Scientist: A loop lysine, touched by both antibody chains, marks our site on the Apple domain of human plasma kallikrein.

The target sequence is CHRDIYKGVDMRGVNFNVSKVSSVEECQKRCTSNIRCQFFSYATQTFHKAEYRNNCLLKYSPGGTPTAIKVLSNVESGFSLKPC

The starting antibody Fv is VH: EVQLVESGGGLVQPGGSLRLSCAASGFTLDDSEMNWVRQAPGKGLEWVGEITDYFGLFTTHYAESVKGRFTISRDDSKNSLYLQMNSLKTEDTAVYYCARIGSPYYDYDDKNPYEAPWGQGTTVTVSS VL: DIVMTQTPLSLSVTPGQPASISCKSSQSLLLGDGSSNFNWVLQKPGQSPQRLIYELSNLDSGVPDRFSGSGSGTDFTLKISRVEAEDVGVYYCMQDDNGVTFGQGTKLEIK

In silico complex, binder last:
Amino acid sequence: CHRDIYKGVDMRGVNFNVSKVSSVEECQKRCTSNIRCQFFSYATQTFHKAEYRNNCLLKYSPGGTPTAIKVLSNVESGFSLKPC
Amino acid sequence: EVQLVESGGGLVQPGGSLRLSCAASGFTLDDSEMNWVRQAPGKGLEWVGEITDYFGLFTTHYAESVKGRFTISRDDSKNSLYLQMNSLKTEDTAVYYCARIGSPYYDYDDKNPYEAPWGQGTTVTVSS
Amino acid sequence: DIVMTQTPLSLSVTPGQPASISCKSSQSLLLGDGSSNFNWVLQKPGQSPQRLIYELSNLDSGVPDRFSGSGSGTDFTLKISRVEAEDVGVYYCMQDDNGVTFGQGTKLEIK
């Protein structure tokens, strides 16, 4: 069970949903409520490009964990709370 | 050494088409912001468009003056950026640069994260 | 589109004297962390453009520390504390917040 929000990183995987939300907590809630979502990345309001701001990206991978961790400013990533 | 080299410019008649290429070396195009910028003779810089790859999501964005006529694409296997220009007008006459614009903080795997290279440009002349 | 407006459009400076170029954006470029998606680009005579300053005030590699950038939200300034002959060229302000937009350019000359 991984409750923490990891700042400054993009967790790579298969993006299957992109939506606008107002907080990383709402993004995690959406991931937790979605049966396919294993982890997520959230672009904050300060993200470099305006079109990506507030994007909640829901993700999965075959192994259940991110396929890569990329440093990316103004991004916060986390896991589904379903296992909790 | 980080380098961008444009090619494919030339003389074309109004209504014609042309494809520009931009070969990158010293860095990879994945996880980057790549741009085309042009400069008409004796004029300032004008942005043409961008292709970005944040989160593995490819998006393109174009200046209003070229929307619907120009298409940016990328081939990661050739480490190259392309600009397809259709329905060319005399107003499109310019030197075309490819460039990595903006902060390179998005991909720490990039060997040169703070560099913002511009190519030397390729000239497109649209004239009857 | 975000419009970038530079003043002056032309500047003639005695070597060793300071220079200042202003740029105004039509929309705030301020980010929540106090930085801005604002840059300065120089095109020297006969050369391709090259970035001087990124994210408001950060000097690119190899740019002398006599250059500085500052601003807040919509009003930005490039300063050269002592102009040298190698500084001649056209200076463009540039936003990269939503697409990319350049100012009209300021031509710096030595008199």

Colleague: That is target Lys49, numbering sequentially along each chain. All structures and binding effects here are computed, and would take experiments to confirm.

Scientist: The first round changes heavy Asp31 to Tyr and heavy Phe55 to Trp. The CDR-H1 aspartate pairs with target Arg12 and Lys70; the CDR-H2 phenylalanine nestles among target Ala43, Phe47, Tyr52, Leu57, Leu72 and Val75. How does the variant fare?

Colleague: Worse, in the prediction. The tyrosine trades salt bridges for packing, the tryptophan loses target Phe47, and the pose shifts. Lost charge or added bulk could be responsible.

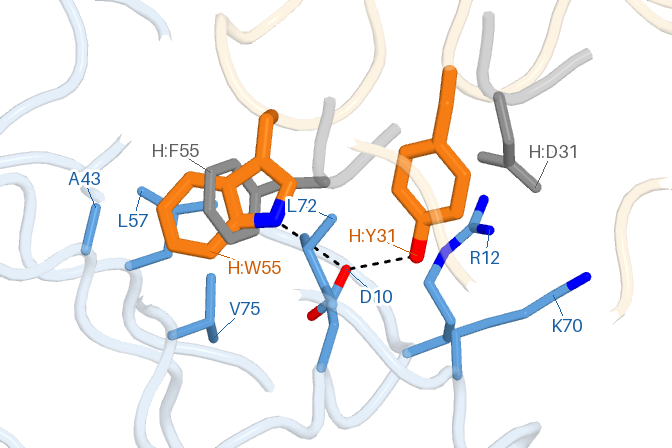
Heavy Asp31 to Tyr and Phe55 to Trp, old side chains gray and new orange, with target Arg12, Lys70 and Leu72 in blue. These views use one predicted model apiece and draw its polar contacts as dashes; the discussion ignores those that don't recur across predictions.

Scientist: Light Asp96, in CDR-L3, hydrogen-bonds to target His48. Does light Asp96 to Ile affect binding?

Colleague: Not really; it is predicted neutral, and the parent sequence stays. That bond disappears while a backbone bond to target Lys49 survives, suggesting the carboxylate is dispensable.

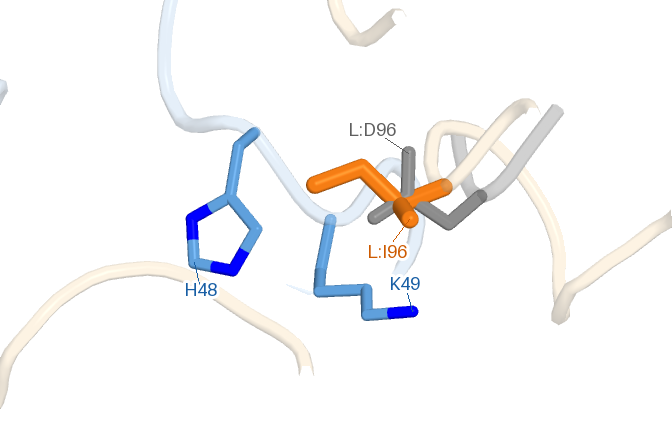
Light Asp96 to Ile, with target His48 and Lys49.

Scientist: Heavy Thr52, in CDR-H2, hydrogen-bonds to target Tyr52. Does heavy Thr52 to Trp, with light Asp96 to His, make a better or worse binder?

Colleague: A worse one, as modelled. The tryptophan packs against target Lys49 and Tyr52 without the hydrogen bond, and the histidine makes little contact. Their effects cannot be separated.

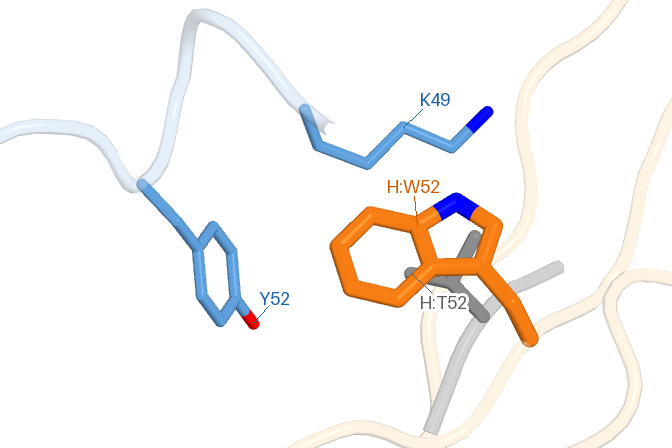
Heavy Thr52 to Trp, with target Lys49 and Tyr52.

Scientist: Heavy Glu50, in CDR-H2, pairs with target Lys49 but lies near the like-charged target Glu51. How would you classify heavy Glu50 to Trp?

Colleague: Predicted binding decreases. The ring rests on target Tyr52 and the pose shifts. Losing the salt bridge probably outweighs relieving the repulsion.

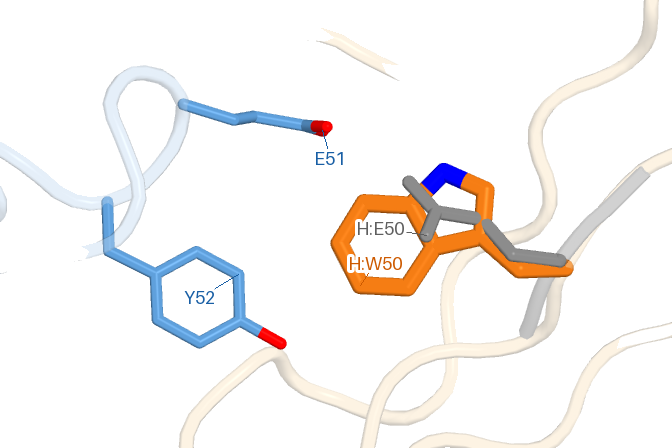
Heavy Glu50 to Trp, with target Glu51 and Tyr52, the old binder overlaid on the new pose.

Scientist: How does heavy Thr52 to Ile fare, removing the hydroxyl that bonds to target Tyr52?

Colleague: Far worse, by prediction, with no reliable pose. Both side chains branch alike, so the position may need something small and polar.

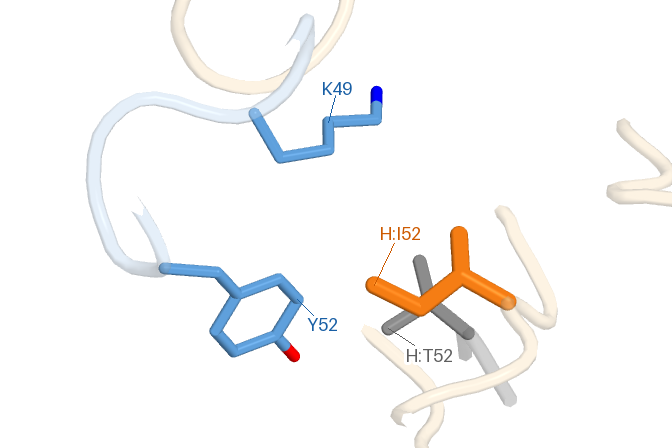
Heavy Thr52 to Ile, with target Lys49 and Tyr52.

Scientist: Back at the aspartate bonded to target His48, does light Asp96 to Ser do anything?

Colleague: Yes, it slightly weakens predicted binding. Like isoleucine, serine keeps only the backbone bond to target Lys49, so its own contacts don't explain the difference.

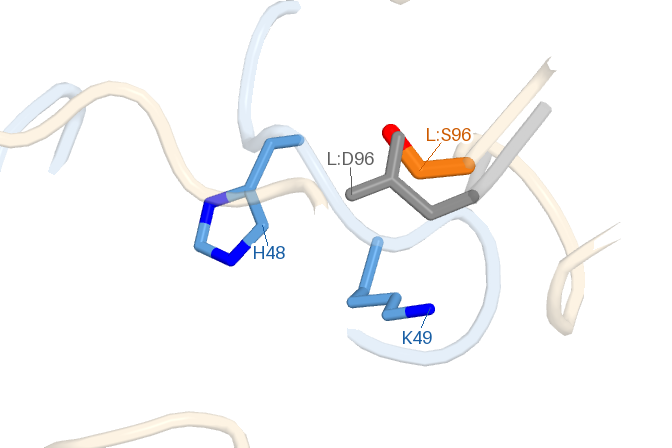
Light Asp96 to Ser, with target His48 and Lys49.

Scientist: Heavy Asp109, in CDR-H3, has no lasting target contact. Is the binder better or worse with heavy Asp109 to Gly?

Colleague: Far worse, as computed, and its placement becomes uncertain. Contacts can't explain this; glycine's flexibility may unsettle the loop.

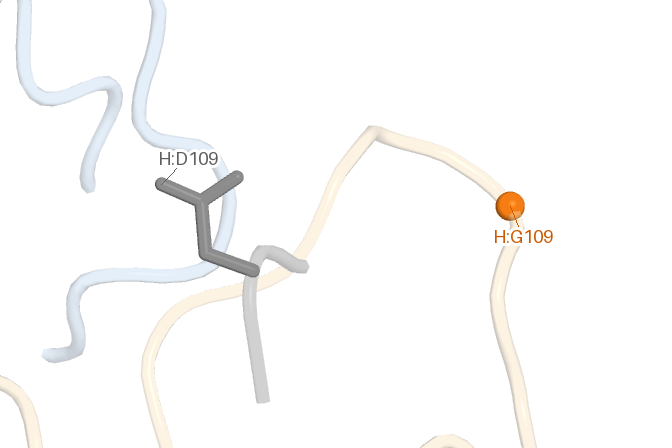
Heavy Asp109 to Gly, overlaid on the new pose, with no target residue close enough to draw.

Scientist: Classify heavy Glu50 to Tyr with heavy Tyr105 to Glu. The old glutamate pairs with target Lys49; the old tyrosine, in CDR-H3, grazes target Val71, Leu72 and Ser73.

Colleague: Predicted binding is about unchanged, so neither is kept. In a shifted pose, heavy Tyr50 hydrogen-bonds to target Glu51, and heavy Glu105 to target His48, perhaps offsetting the lost salt bridge.

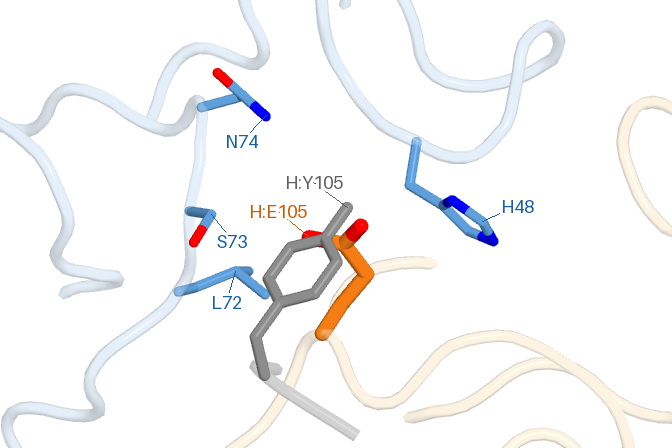
Heavy Tyr105 to Glu, with target His48, Leu72 and Ser73.

Scientist: How does heavy Glu50 to Leu fare, taking away that same charge beside target Lys49?

Colleague: It is predicted to fare worse. Leucine hardly reaches the lysine. This position seems to want a polar interaction, which leucine and tryptophan both fail to make.

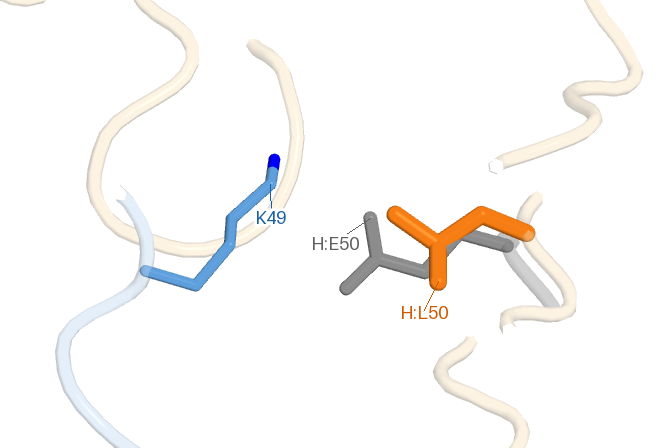
Heavy Glu50 to Leu, with target Lys49.

Scientist: Light Asn37, in CDR-L1, lies against target His48 and hydrogen-bonds to it. Does light Asn37 to Tyr change anything?

Colleague: Yes, it greatly strengthens predicted binding and enters the parent sequence. Tyrosine bonds to the backbone of target Thr46 and lies against target Phe47 and His48. It may fit this loop better than the more polar asparagine.

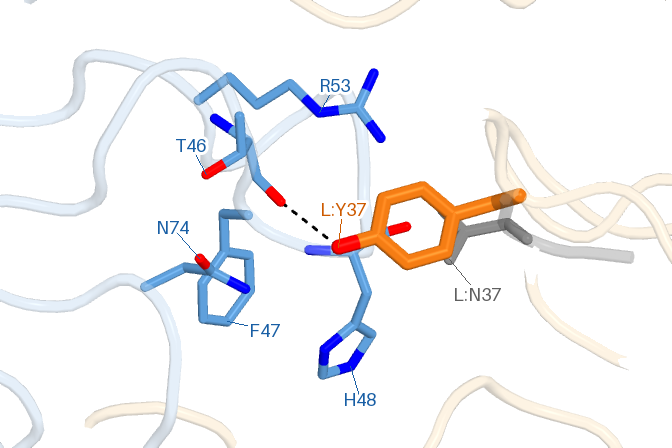
Light Asn37 to Tyr, with target Thr46, Phe47 and His48.

Scientist: Heavy Glu33, in CDR-H1, forms a salt bridge with target Lys49. Better or worse with heavy Glu33 to Ser?

Colleague: A far worse binder is predicted, without a dependable pose. Short, neutral serine presumably cannot replace the charge pairing.

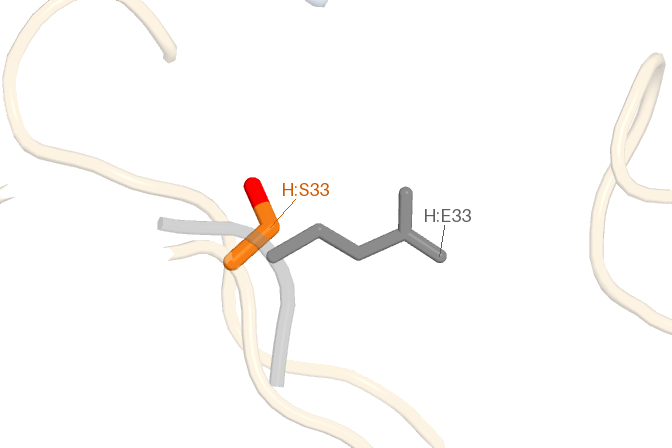
Heavy Glu33 to Ser, overlaid on the new pose, with no target residue close enough to draw.

Scientist: Heavy Ser103, in CDR-H3, only brushes target His48. Is binding increased, decreased or unchanged by heavy Ser103 to Ile?

Colleague: Increased, as modelled, and the replacement is kept. Isoleucine packs against target His48 and Leu72, probably filling a gap, while heavy Tyr105 gains hydrogen bonds to target Asp10 and Arg12.

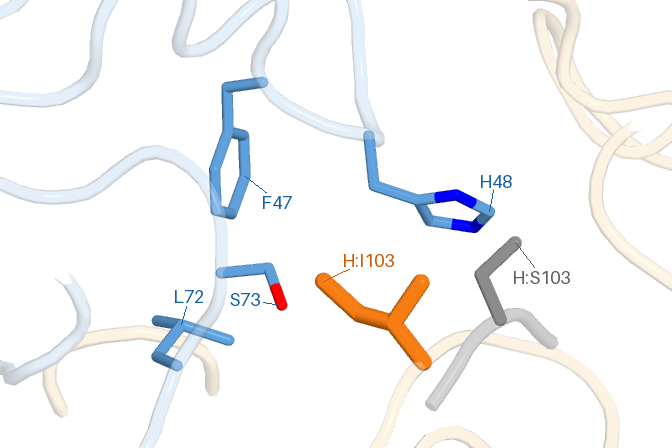
Heavy Ser103 to Ile, overlaid on the new pose, with target His48 and Leu72.

Scientist: Light Tyr37 now touches target Thr46, Phe47, His48 and Asn74. How does light Tyr37 to Thr fare?

Colleague: About equally, by prediction, so tyrosine stays. Threonine merely rests on target His48. The ring thus seems unnecessary in this parent sequence, and its contacts don't fully explain the earlier gain.

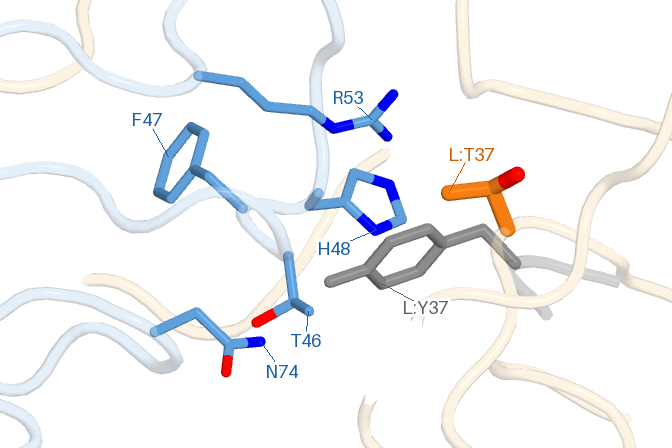
Light Tyr37 to Thr, with target Phe47, His48 and Asn74.

Scientist: Heavy Asp107, in CDR-H3, forms a salt bridge with target Lys70. Does heavy Asp107 to Ile matter?

Colleague: Yes, it weakens predicted binding. Isoleucine only skims target Val71 and Ser73, and the lost charge pair is the likely cost.

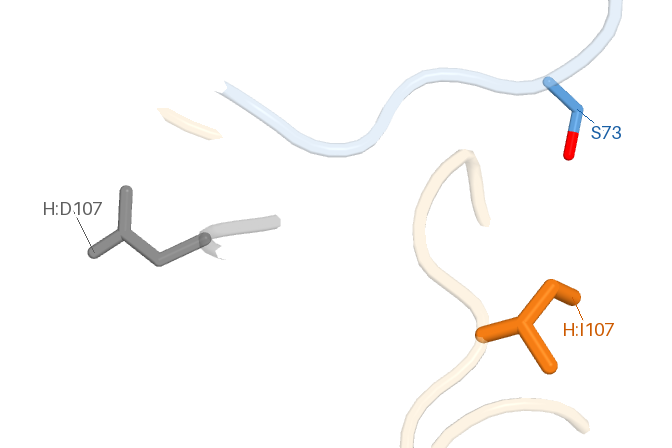
Heavy Asp107 to Ile, overlaid on the new pose, with target Ser73.

Scientist: Heavy Leu57, in CDR-H2, leans on target Tyr52 and Leu57. Does heavy Leu57 to Ile make a better or worse binder?

Colleague: A worse one, as computed. Those contacts nearly vanish, suggesting that branching nearer the backbone fits this surface poorly.

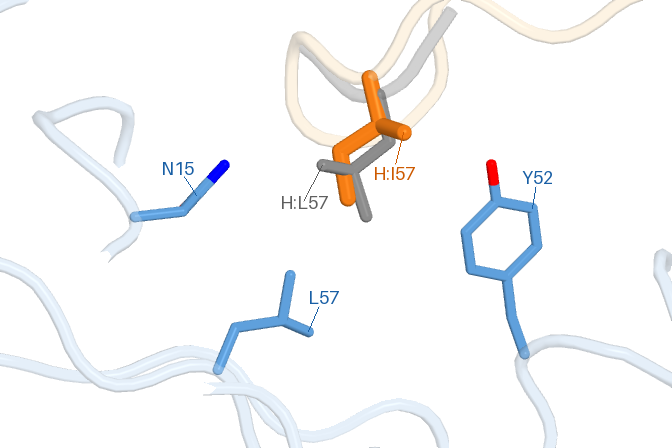
Heavy Leu57 to Ile, with target Asn15, Tyr52 and Leu57.

Scientist: Classify light Gly32 to Ser with light Asp97 to Glu. The CDR-L1 glycine scarcely meets target Thr46; the CDR-L3 aspartate pairs with target Arg53.

Colleague: Predicted binding increases, and both join the parent sequence. Serine hydrogen-bonds to target Gln45; glutamate keeps the salt bridge and makes a backbone bond to target Ala50. The new hydroxyl, the longer reach, or both may help.

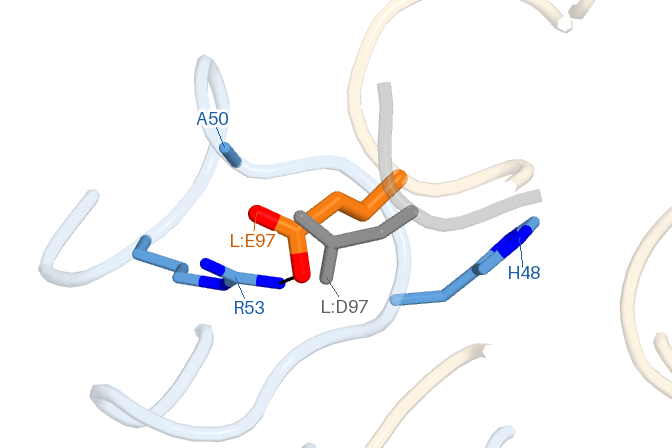
Light Asp97 to Glu, with target Ala50 and Arg53.

Scientist: How does heavy Tyr54 to Trp with heavy Phe55 to Ile fare? Both old CDR-H2 rings touch target Phe47, Tyr52 and Leu72, and the tyrosine hydrogen-bonds to target His48.

Colleague: Worse, in the prediction. Tryptophan takes over much of phenylalanine's patch but lacks that hydrogen bond, while isoleucine packs only against target Tyr52 and Leu57. The original pair probably fits more closely.

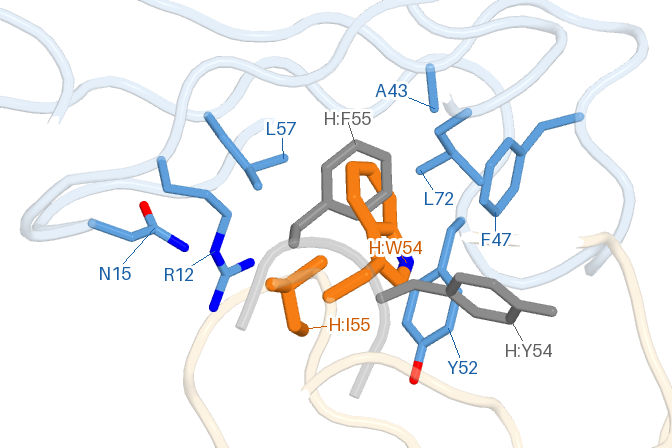
Heavy Tyr54 to Trp and Phe55 to Ile, with target Phe47, Tyr52 and Leu72.

Scientist: Which design comes out best?

Colleague: The one carrying heavy Ser103 to Ile and light Gly32 to Ser, Asn37 to Tyr and Asp97 to Glu. It is predicted to bind far better than the start, with a confidently modelled interface.

Its sequence is VH: EVQLVESGGGLVQPGGSLRLSCAASGFTLDDSEMNWVRQAPGKGLEWVGEITDYFGLFTTHYAESVKGRFTISRDDSKNSLYLQMNSLKTEDTAVYYCARIGIPYYDYDDKNPYEAPWGQGTTVTVSS VL: DIVMTQTPLSLSVTPGQPASISCKSSQSLLLSDGSSYFNWVLQKPGQSPQRLIYELSNLDSGVPDRFSGSGSGTDFTLKISRVEAEDVGVYYCMQDENGVTFGQGTKLEIK

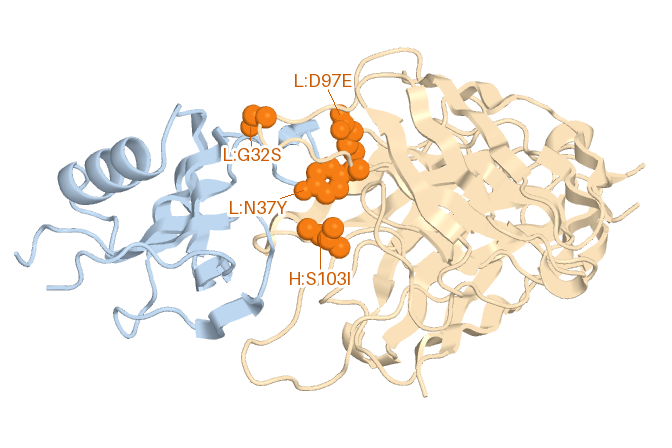
The final complex, target pale blue and binder pale orange, with changed side chains as orange spheres.

Scientist: What does this target want from a binder?

Colleague: The predictions favor acids facing its basic residues: heavy Glu33 and Glu50 at target Lys49, heavy Asp31 and Asp107 at target Lys70, and light Glu97 at target Arg53. They favor heavy Tyr54, Phe55, Leu57 and Ile103 covering the hydrophobic patch around target Phe47, Tyr52 and Leu72, and tyrosine or threonine at light position 37 against target His48. Light Ser32 may add a useful hydrogen bond.

They disfavor removing salt bridges without compensation, reshaping the CDR-H2 packing, putting larger hydrophobic residues in place of heavy Thr52, and substituting glycine for heavy Asp109, even though that residue makes no steady contact with the target.